Side-chain replacements in a nanobody against a putative pterin-4-alpha-carbinolamine dehydratase

The target is a putative pterin-4-alpha-carbinolamine dehydratase from Actinomycetes: MALLLTGVEIDAALSDLGEWTGGPAGLSRVAELGTFPQAIGVVDRVAVVAEELDHHPDIDIRWRRLTFFCTTHSDGGVTALDLELASRIEAILREAFTKPAPRTVQ

The starting nanobody, numbered sequentially along its chain, is: EVQLVESGGGLVQPGRSLTLSCAASGFTSSIVLMGWYRQAPGKQRELVAAIWRDDGGYADSVKGRFTISRDNAKNSIYLQMNSLRPEDTALYYCAALLHRAISYYWGQGTQVTVSS

Predicted structure:
């Protein structure tokens, strides 16, 4: 059982995360990658982090568009684990957006 | 030993400013969040400001007047309190939420009194 965060802490987190939206029910991030393999690569990296934290996001995959939703279902809201998970997902996304796409081999 | 040490409280006139400081020491796990709670006589303790990384979140009653900031090198947070009002009179507690904790860890508090 973890402490449920209030609007005060969540506002701080959303301000720091930038591209994330949400409230006490959960944190959401939509990202569109350049290709479907790039999107799946992001999901694979997120999976490793989620296992490391023993805390997992809901993931919606629509071709190269990803939606991550972070909440602690057992406690019914956002906890500090969701902030850590969101931070780790954002770091993966930022790295994916700043690296050039692999060149196509001819 | 785990410690949160507040300083900077005092007696001030309405409309003036104070800066509270809190230094954290002795923590062996990562601090996820830090913040400031306050408790006025006869009232419940309320979270007025919190900081995760760089930016703060605030209770409606203090937005625009209070600013929280963090110095990670010193493991410290600050609360700049501007345009103080008599209703800001309270015991102000530094608080830290450690990774996987179920509640905030508390300091001893520092008194802020806003009175003529």
């Amino acid at each position: 059982m973890a402490l449920l965060l209030t609007g005060v802490e969540i506002d701080a987190a959303l301000s720091d995360l930038g591209e994330w939206t949400g409230g006490p029910a959960g944190l959401s991030r939509v990202a569109e990658l350049g290709t479907f393999p790039q999107a799946i690569g992001v999901v694979d990296r997120v999976a490793v982090v989620a296992e490391e934290l023993d805390h997992h996001p809901d993931i919606d995959i629509r071709w190269r568009r990803l939606t991550f939703f972070c909440t602690t279902h057992s406690d019914g809201g956002v906890t500090a684990l969701d902030l850590e998970l969101a931070s780790r997902i954002e770091a993966i996304l930022r790295e994916a957006f700043t690296k050039p796409a692999p060149r196509t081999v001819q | 030993e785990v410690q949160l040490v507040e300083s900077g409280g005092g007696l001030v006139q309405p409309g003036r400013s104070l800066t509270l400081s809190c230094a954290a020491s002795g923590f062996t796990s990562s601090i996820v969040l830090m913040g400031w709670y306050r408790q006025a006589p006869g009232k419940q303790r309320e979270l007025v400001a919190a900081i995760w990384r760089d930016d703060g979140g605030y209770a409606d009653s203090v937005k625009g007047r209070f600013t929280i900031s963090r110095d990670n090198a010193k493991n410290s947070i600050y609360l700049q309190m501007n345009s103080l009002r008599p209703e800001d009179t309270a015991l102000y507690y530094c608080a830290a939420l450690l990774h996987r904790a179920i509640s905030y860890y508390w300091g001893q508090g520092t008194q802020v009194t806003v009175s003529s």

All structures here, and all verdicts on whether binding rises, falls or holds steady, are computed rather than measured.

Problem. Arg53, in the binder's CDR2 loop, rests against target Asp16, shares a backbone hydrogen bond with it, and also bonds to target Ser87. What does R53W do?

Solution. The modelled interface deteriorates sharply, and the binder cannot be placed reliably. A rigid indole probably cannot reproduce the flexible, polar reach of arginine. The starting design remains the current lead.

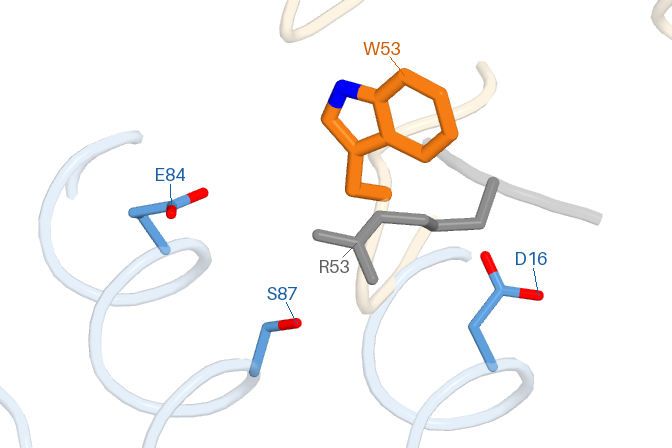
R53W laid onto the earlier pose, with the old side chain gray, the new one orange, and target Asp16, Glu84 and Ser87 blue. Here and below, any dashes link polar atoms that lie close in one sampled model; the text counts only contacts that most of the models share.

Problem. Gly57 of CDR2 only grazes target Val8, Asp11 and Ala12. How does G57S fare?

Solution. It comes out far behind in the prediction, with no dependable binding geometry. There may be no room for a side chain, or the loop may need a backbone shape that favors glycine.

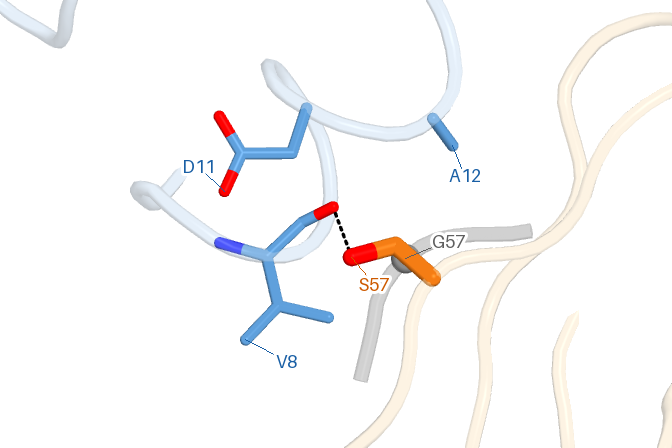
G57S beside target Val8, Asp11 and Ala12.

Problem. Ile102, in the binder's CDR3 loop, brushes Met1, Ala2 and Leu3 at the target's N-terminus. What follows from I102L?

Solution. Predicted affinity is much lower, and the binder's position becomes uncertain. Such faint contacts do not explain so large an effect, though moving the side chain's branch point might alter the loop's shape.

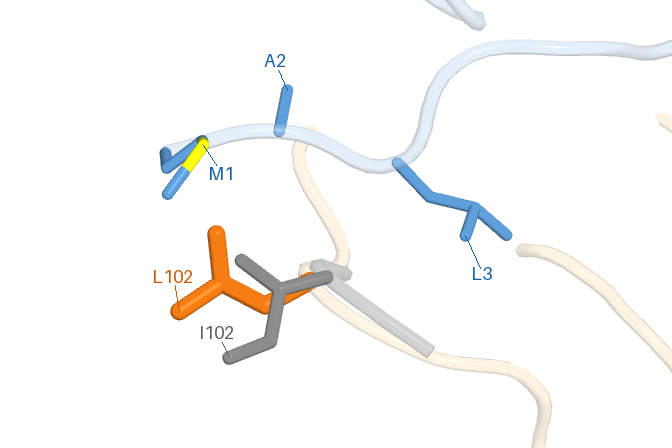
I102L beside target Met1, Ala2 and Leu3.

Problem. Ala50 of CDR2 sits against target Glu9. What happens when A50G removes its methyl group?

Solution. The design falls far behind in the prediction and yields no trustworthy complex. Glycine plausibly leaves a gap and loosens the backbone at the start of the loop.

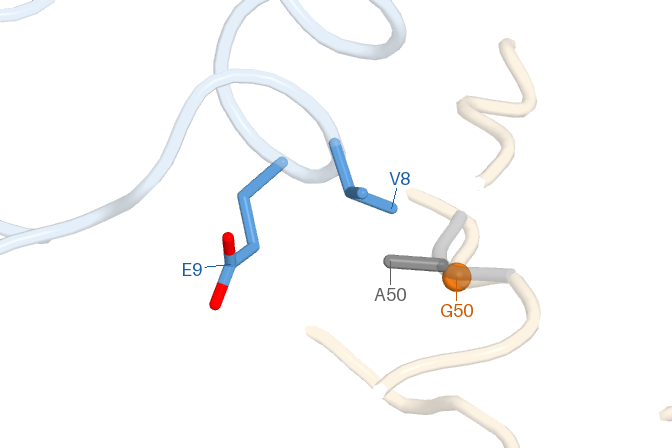
A50G laid onto the earlier pose, with target Val8 and Glu9.

Problem. Leu97 of CDR3 makes a hydrophobic contact with target Leu3. How does the isomeric replacement L97I compare?

Solution. Predicted affinity is lower. Ile97 still meets Leu3, binder His99 settles against target Leu81, and binder Ala101 gains a backbone hydrogen bond with Leu3. However, binder Leu33 loses target Leu5 and Leu83, which may outweigh those gains.

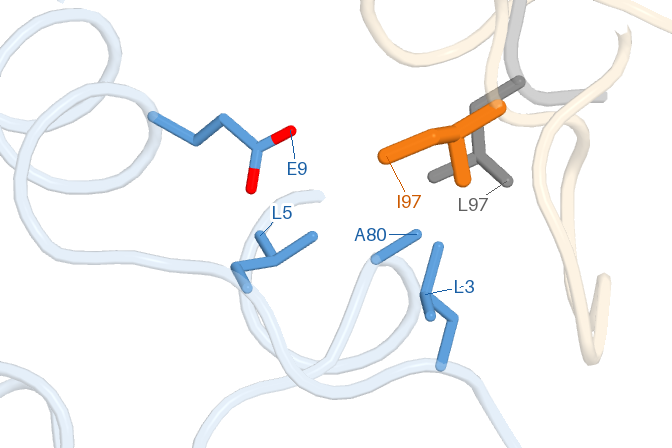
L97I with target Leu3, Leu5, Glu9 and Ala80.

Problem. His99 of CDR3 makes only glancing contact with target Leu81. What should we expect from H99L?

Solution. The modelled interface improves, and this design becomes the current lead. Leu99 nestles against target Leu81 and Glu84. Nearby, binder Ala101 forms a backbone hydrogen bond with target Leu3, and binder Ile102 meets target Met1. Leucine probably suits Leu81 and the nonpolar stem of Glu84 better than a polar imidazole does.

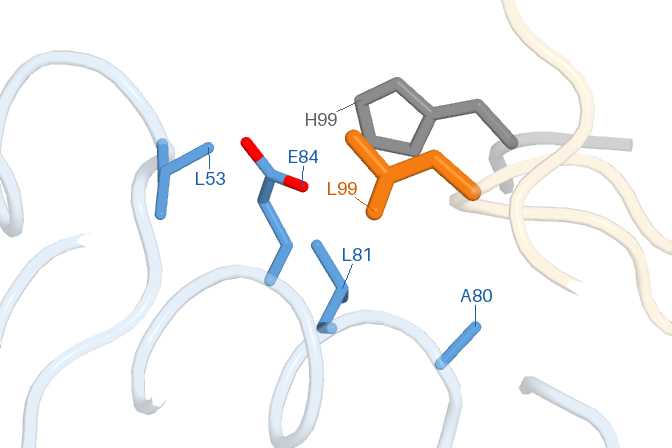
H99L with target Leu53, Ala80, Leu81 and Glu84.

Problem. With Leu99 carried forward, binder Arg53 still engages target Asp16 and Ser87. What does a small polar residue do there, as in R53S?

Solution. Predicted affinity is far lower. Ser53 keeps the Asp16 contacts but loses the bond to Ser87. Despite new contacts elsewhere, binder Val32 parts from target Ala80, and binder Leu33 from target Leu5 and Leu83. Taken with the tryptophan result, this suggests that the position needs both length and a polar tip.

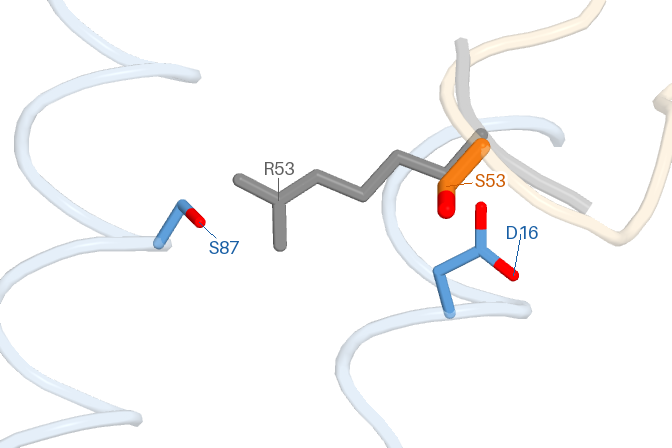
R53S with target Asp16 and Ser87.

Problem. Leu33, in the binder's CDR1 loop, lies among target Leu5, Glu9 and Leu83. What is the effect of L33E?

Solution. The modelled interface deteriorates severely, leaving no reliable arrangement to inspect. A carboxylate here would probably give up water to sit between leucines while also being repelled by Glu9.

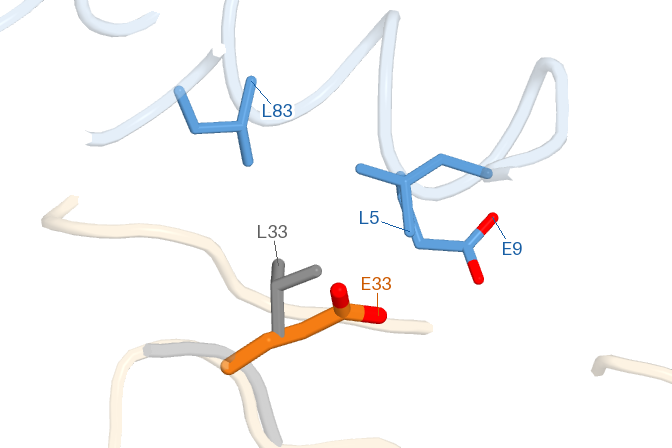
L33E laid onto the earlier pose, with target Leu5, Glu9 and Leu83.

Problem. The backbone of binder Ala101 hydrogen-bonds to that of target Leu3. Where does A101R land?

Solution. It lands far behind the current lead in the prediction. The backbone bond survives and no other contact changes, so the contacts leave this result unexplained.

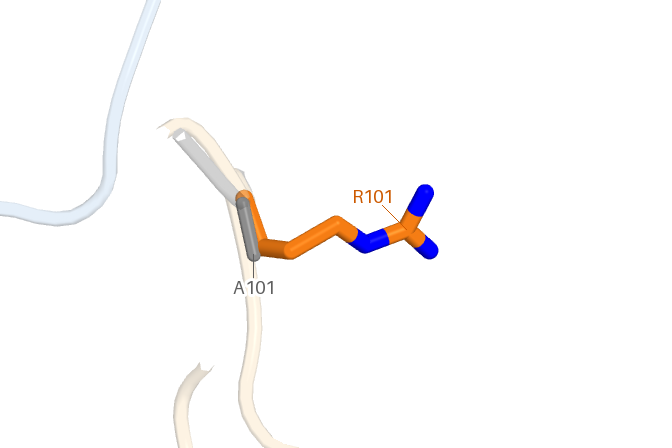
A101R, with no target residue near enough to be drawn.

Problem. Tyr104 of CDR3 leans on target Leu3 and hydrogen-bonds to target Glu9. How does Y104V perform?

Solution. Predicted affinity is much lower. Valine hardly reaches Leu3 and has no group to bond with Glu9, which likely accounts for much of the drop. Hydrogen bonds from binder Asp55 to target Ser15 and from binder Ala101 to Leu3 also disappear.

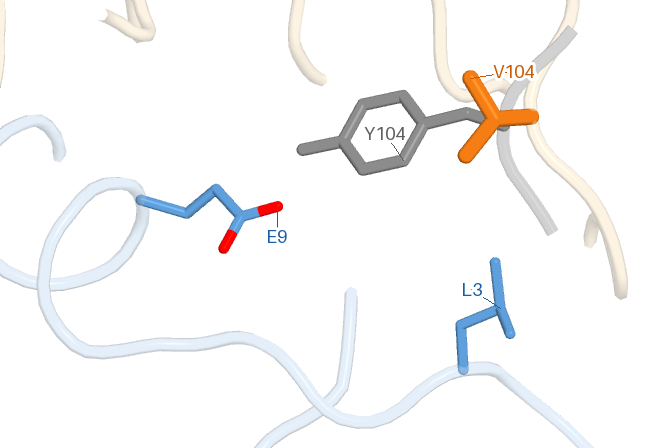
Y104V with target Leu3 and Glu9.

Problem. Suppose the same tyrosine, touching target Leu3 and Glu9, gives way to a larger aromatic residue. What does Y104W bring?

Solution. The modelled interface deteriorates greatly. Trp104 contacts both partners and hydrogen-bonds to Glu9, and the binder makes some new contacts, but its Leu33 loses target Leu5, Glu9 and Leu83. The bigger ring seems to be accommodated at its neighbor's expense.

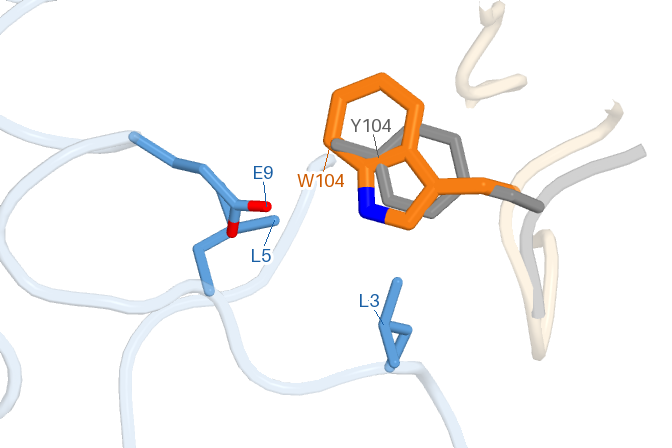
Y104W with target Leu3, Leu5 and Glu9.

Problem. Y104D puts an acidic side chain where the binder's tyrosine meets target Leu3 and Glu9. What is the result?

Solution. This design comes out far behind in the prediction, without a convincing placement. Aspartate is probably too short to cover Leu3, and its charge would oppose that of Glu9.

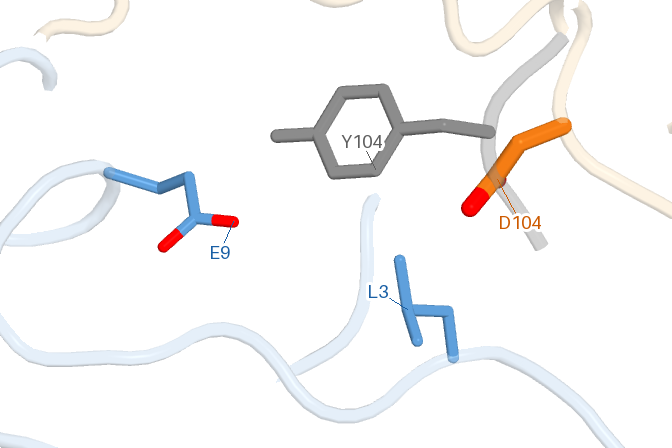
Y104D laid onto the earlier pose, with target Leu3 and Glu9.

Problem. Trp52 of CDR2 spans target Ala13, Asp16, Leu17, Leu83 and Ser87, a patch formed largely by two helices. What does W52F change?

Solution. Predicted affinity is higher, so Phe52 joins Leu99 in the current lead. The ring trades Asp16 for target Ala12 and keeps its other partners. Binder Arg53 gains a salt bridge to target Glu84 and binder Leu97 reaches target Ala80, though binder Asp55 loses its bond to target Ser15. A smaller, wholly nonpolar ring may seat better in this mostly hydrophobic patch.

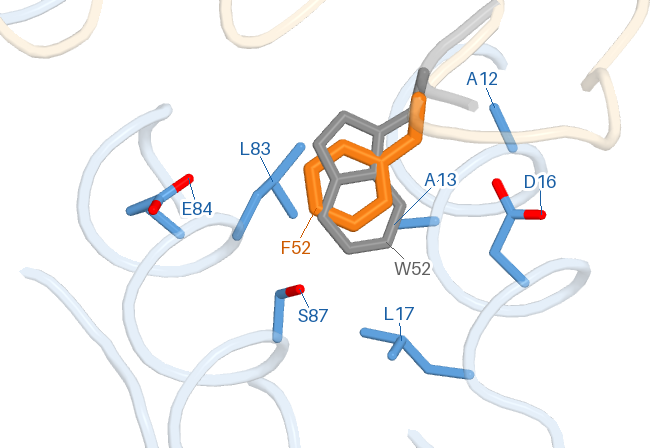
W52F with target Ala12, Ala13, Asp16, Leu17, Leu83, Glu84 and Ser87.

Problem. Next door, binder Ile51 scarcely contacts target Ala12. How does I51F turn out?

Solution. It comes out behind in the prediction. Phe51 finds no lasting contact with the target, and binder Leu33 and Ala50 lose touch with target Glu9, although binder Tyr37 gains a bond to it. The added bulk may act indirectly, by shifting the binder's own surface.

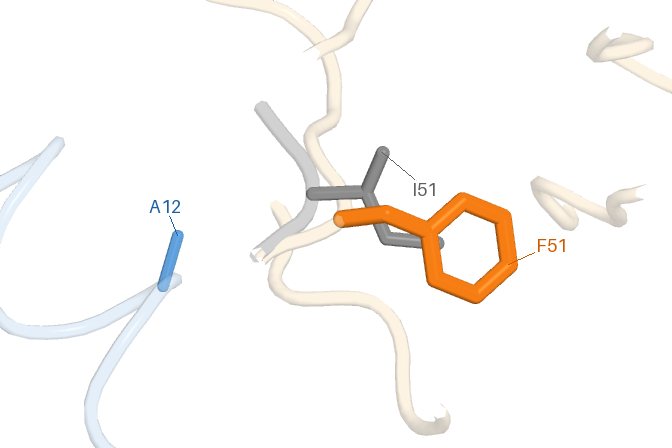
I51F beside target Ala12.

Problem. Binder Phe52 lies against target Ala12, Ala13, Leu17, Leu83 and Ser87. What happens when F52Y adds a hydroxyl?

Solution. The modelled interface deteriorates. Tyr52 hydrogen-bonds to the backbone of Leu83 and touches target Asp16, but gives up Ala12 and Leu17. Like tryptophan, it is larger and more polar than phenylalanine, and the new bond apparently does not repay the altered fit.

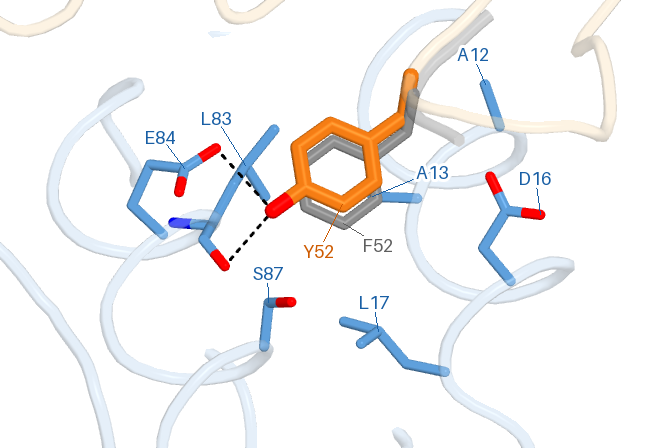
F52Y with target Ala12, Ala13, Asp16, Leu17, Leu83, Glu84 and Ser87.

Problem. Asp55 of CDR2 touches target Ser15 and shares a backbone hydrogen bond with target Asp16, whose carboxylate lies near its own. What does D55S do?

Solution. The design comes out ahead in the prediction and becomes the current lead. Ser55 contacts both residues and hydrogen-bonds to Asp16. Binder Arg53 moves its salt bridge from target Glu84 to Asp16, losing its backbone bond there. Binder Val32 gains target Leu83, while binder Phe52 leaves target Ser87. Exchanging charge repulsion for a neutral hydrogen-bond donor is the likely benefit.

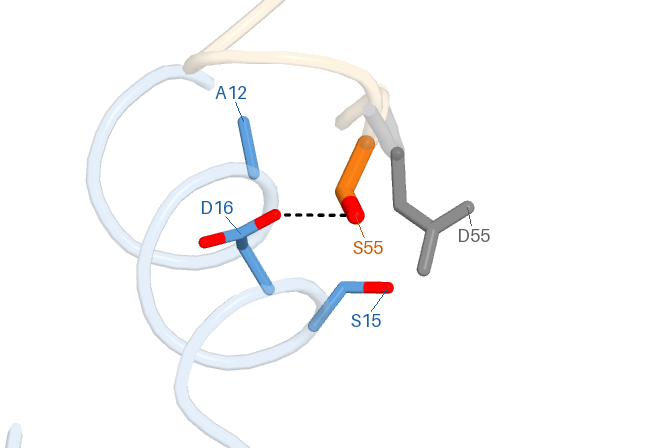
D55S with target Ala12, Ser15 and Asp16.

Problem. In the current lead, binder Leu33 still contacts target Leu5, Glu9 and Leu83. How does L33I compare?

Solution. Predicted affinity is about the same, and the current lead keeps leucine. Ile33 holds Glu9 and Leu83 but not Leu5. Set beside the glutamate result, this suggests that hydrophobic character matters more here than exact shape.

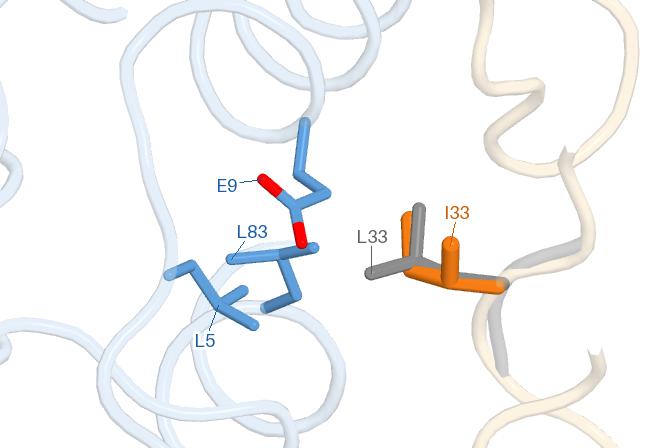
L33I with target Leu5, Glu9 and Leu83.

Problem. Binder Tyr104 continues to rest on target Leu3 and bond to target Glu9. What comes of a positive charge, Y104K?

Solution. The two designs are roughly level in the prediction, and tyrosine stays. Lys104 lies along Leu3 and forms a salt bridge with Glu9. It seems to do both of tyrosine's jobs, which valine and aspartate cannot, without disturbing binder Leu33 as tryptophan does.

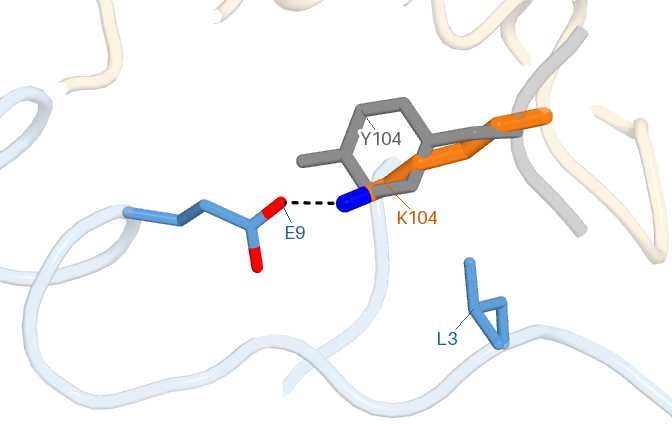
Y104K with target Leu3 and Glu9.

The best design overall carries H99L, W52F and D55S. It comes out far ahead of the start in the prediction, with a confidently modelled interface, and its sequence is: EVQLVESGGGLVQPGRSLTLSCAASGFTSSIVLMGWYRQAPGKQRELVAAIFRDSGGYADSVKGRFTISRDNAKNSIYLQMNSLRPEDTALYYCAALLLRAISYYWGQGTQVTVSS

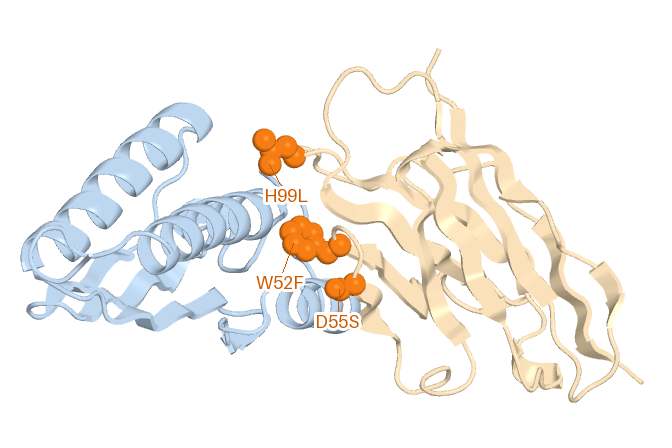
The whole final complex, with the target pale blue, the binder pale orange, and the side chains that differ from the start as orange spheres.

What, then, does this target want from a binder? The predictions favor well-fitted nonpolar side chains over its helices and N-terminal stretch. These are phenylalanine at binder position 52 against target Ala12, Ala13, Leu17 and Leu83, leucine or isoleucine at 33 against Leu83 and Glu9, leucine at 97 against Leu3 and Ala80, and leucine at 99 against Leu81 and Glu84. Binder Val32, Leu47 and Arg100 also make contact in the model, but their preferences are untested.

Around the target's acidic residues, the predictions favor hydrogen-bond donors or positive charges: arginine at binder position 53 and serine at 55 for target Asp16, and tyrosine or lysine at 104, reaching target Glu9 while covering Leu3.

They disfavor acidic side chains at binder positions 33, 55 and 104, short ones at 53 and 104, and bulkier rings at 51, 52, 53 and 104. They also favor keeping the binder's Ala50, Gly57, Ala101 and Ile102, where modest contact with the target does not mean that a residue is free to change.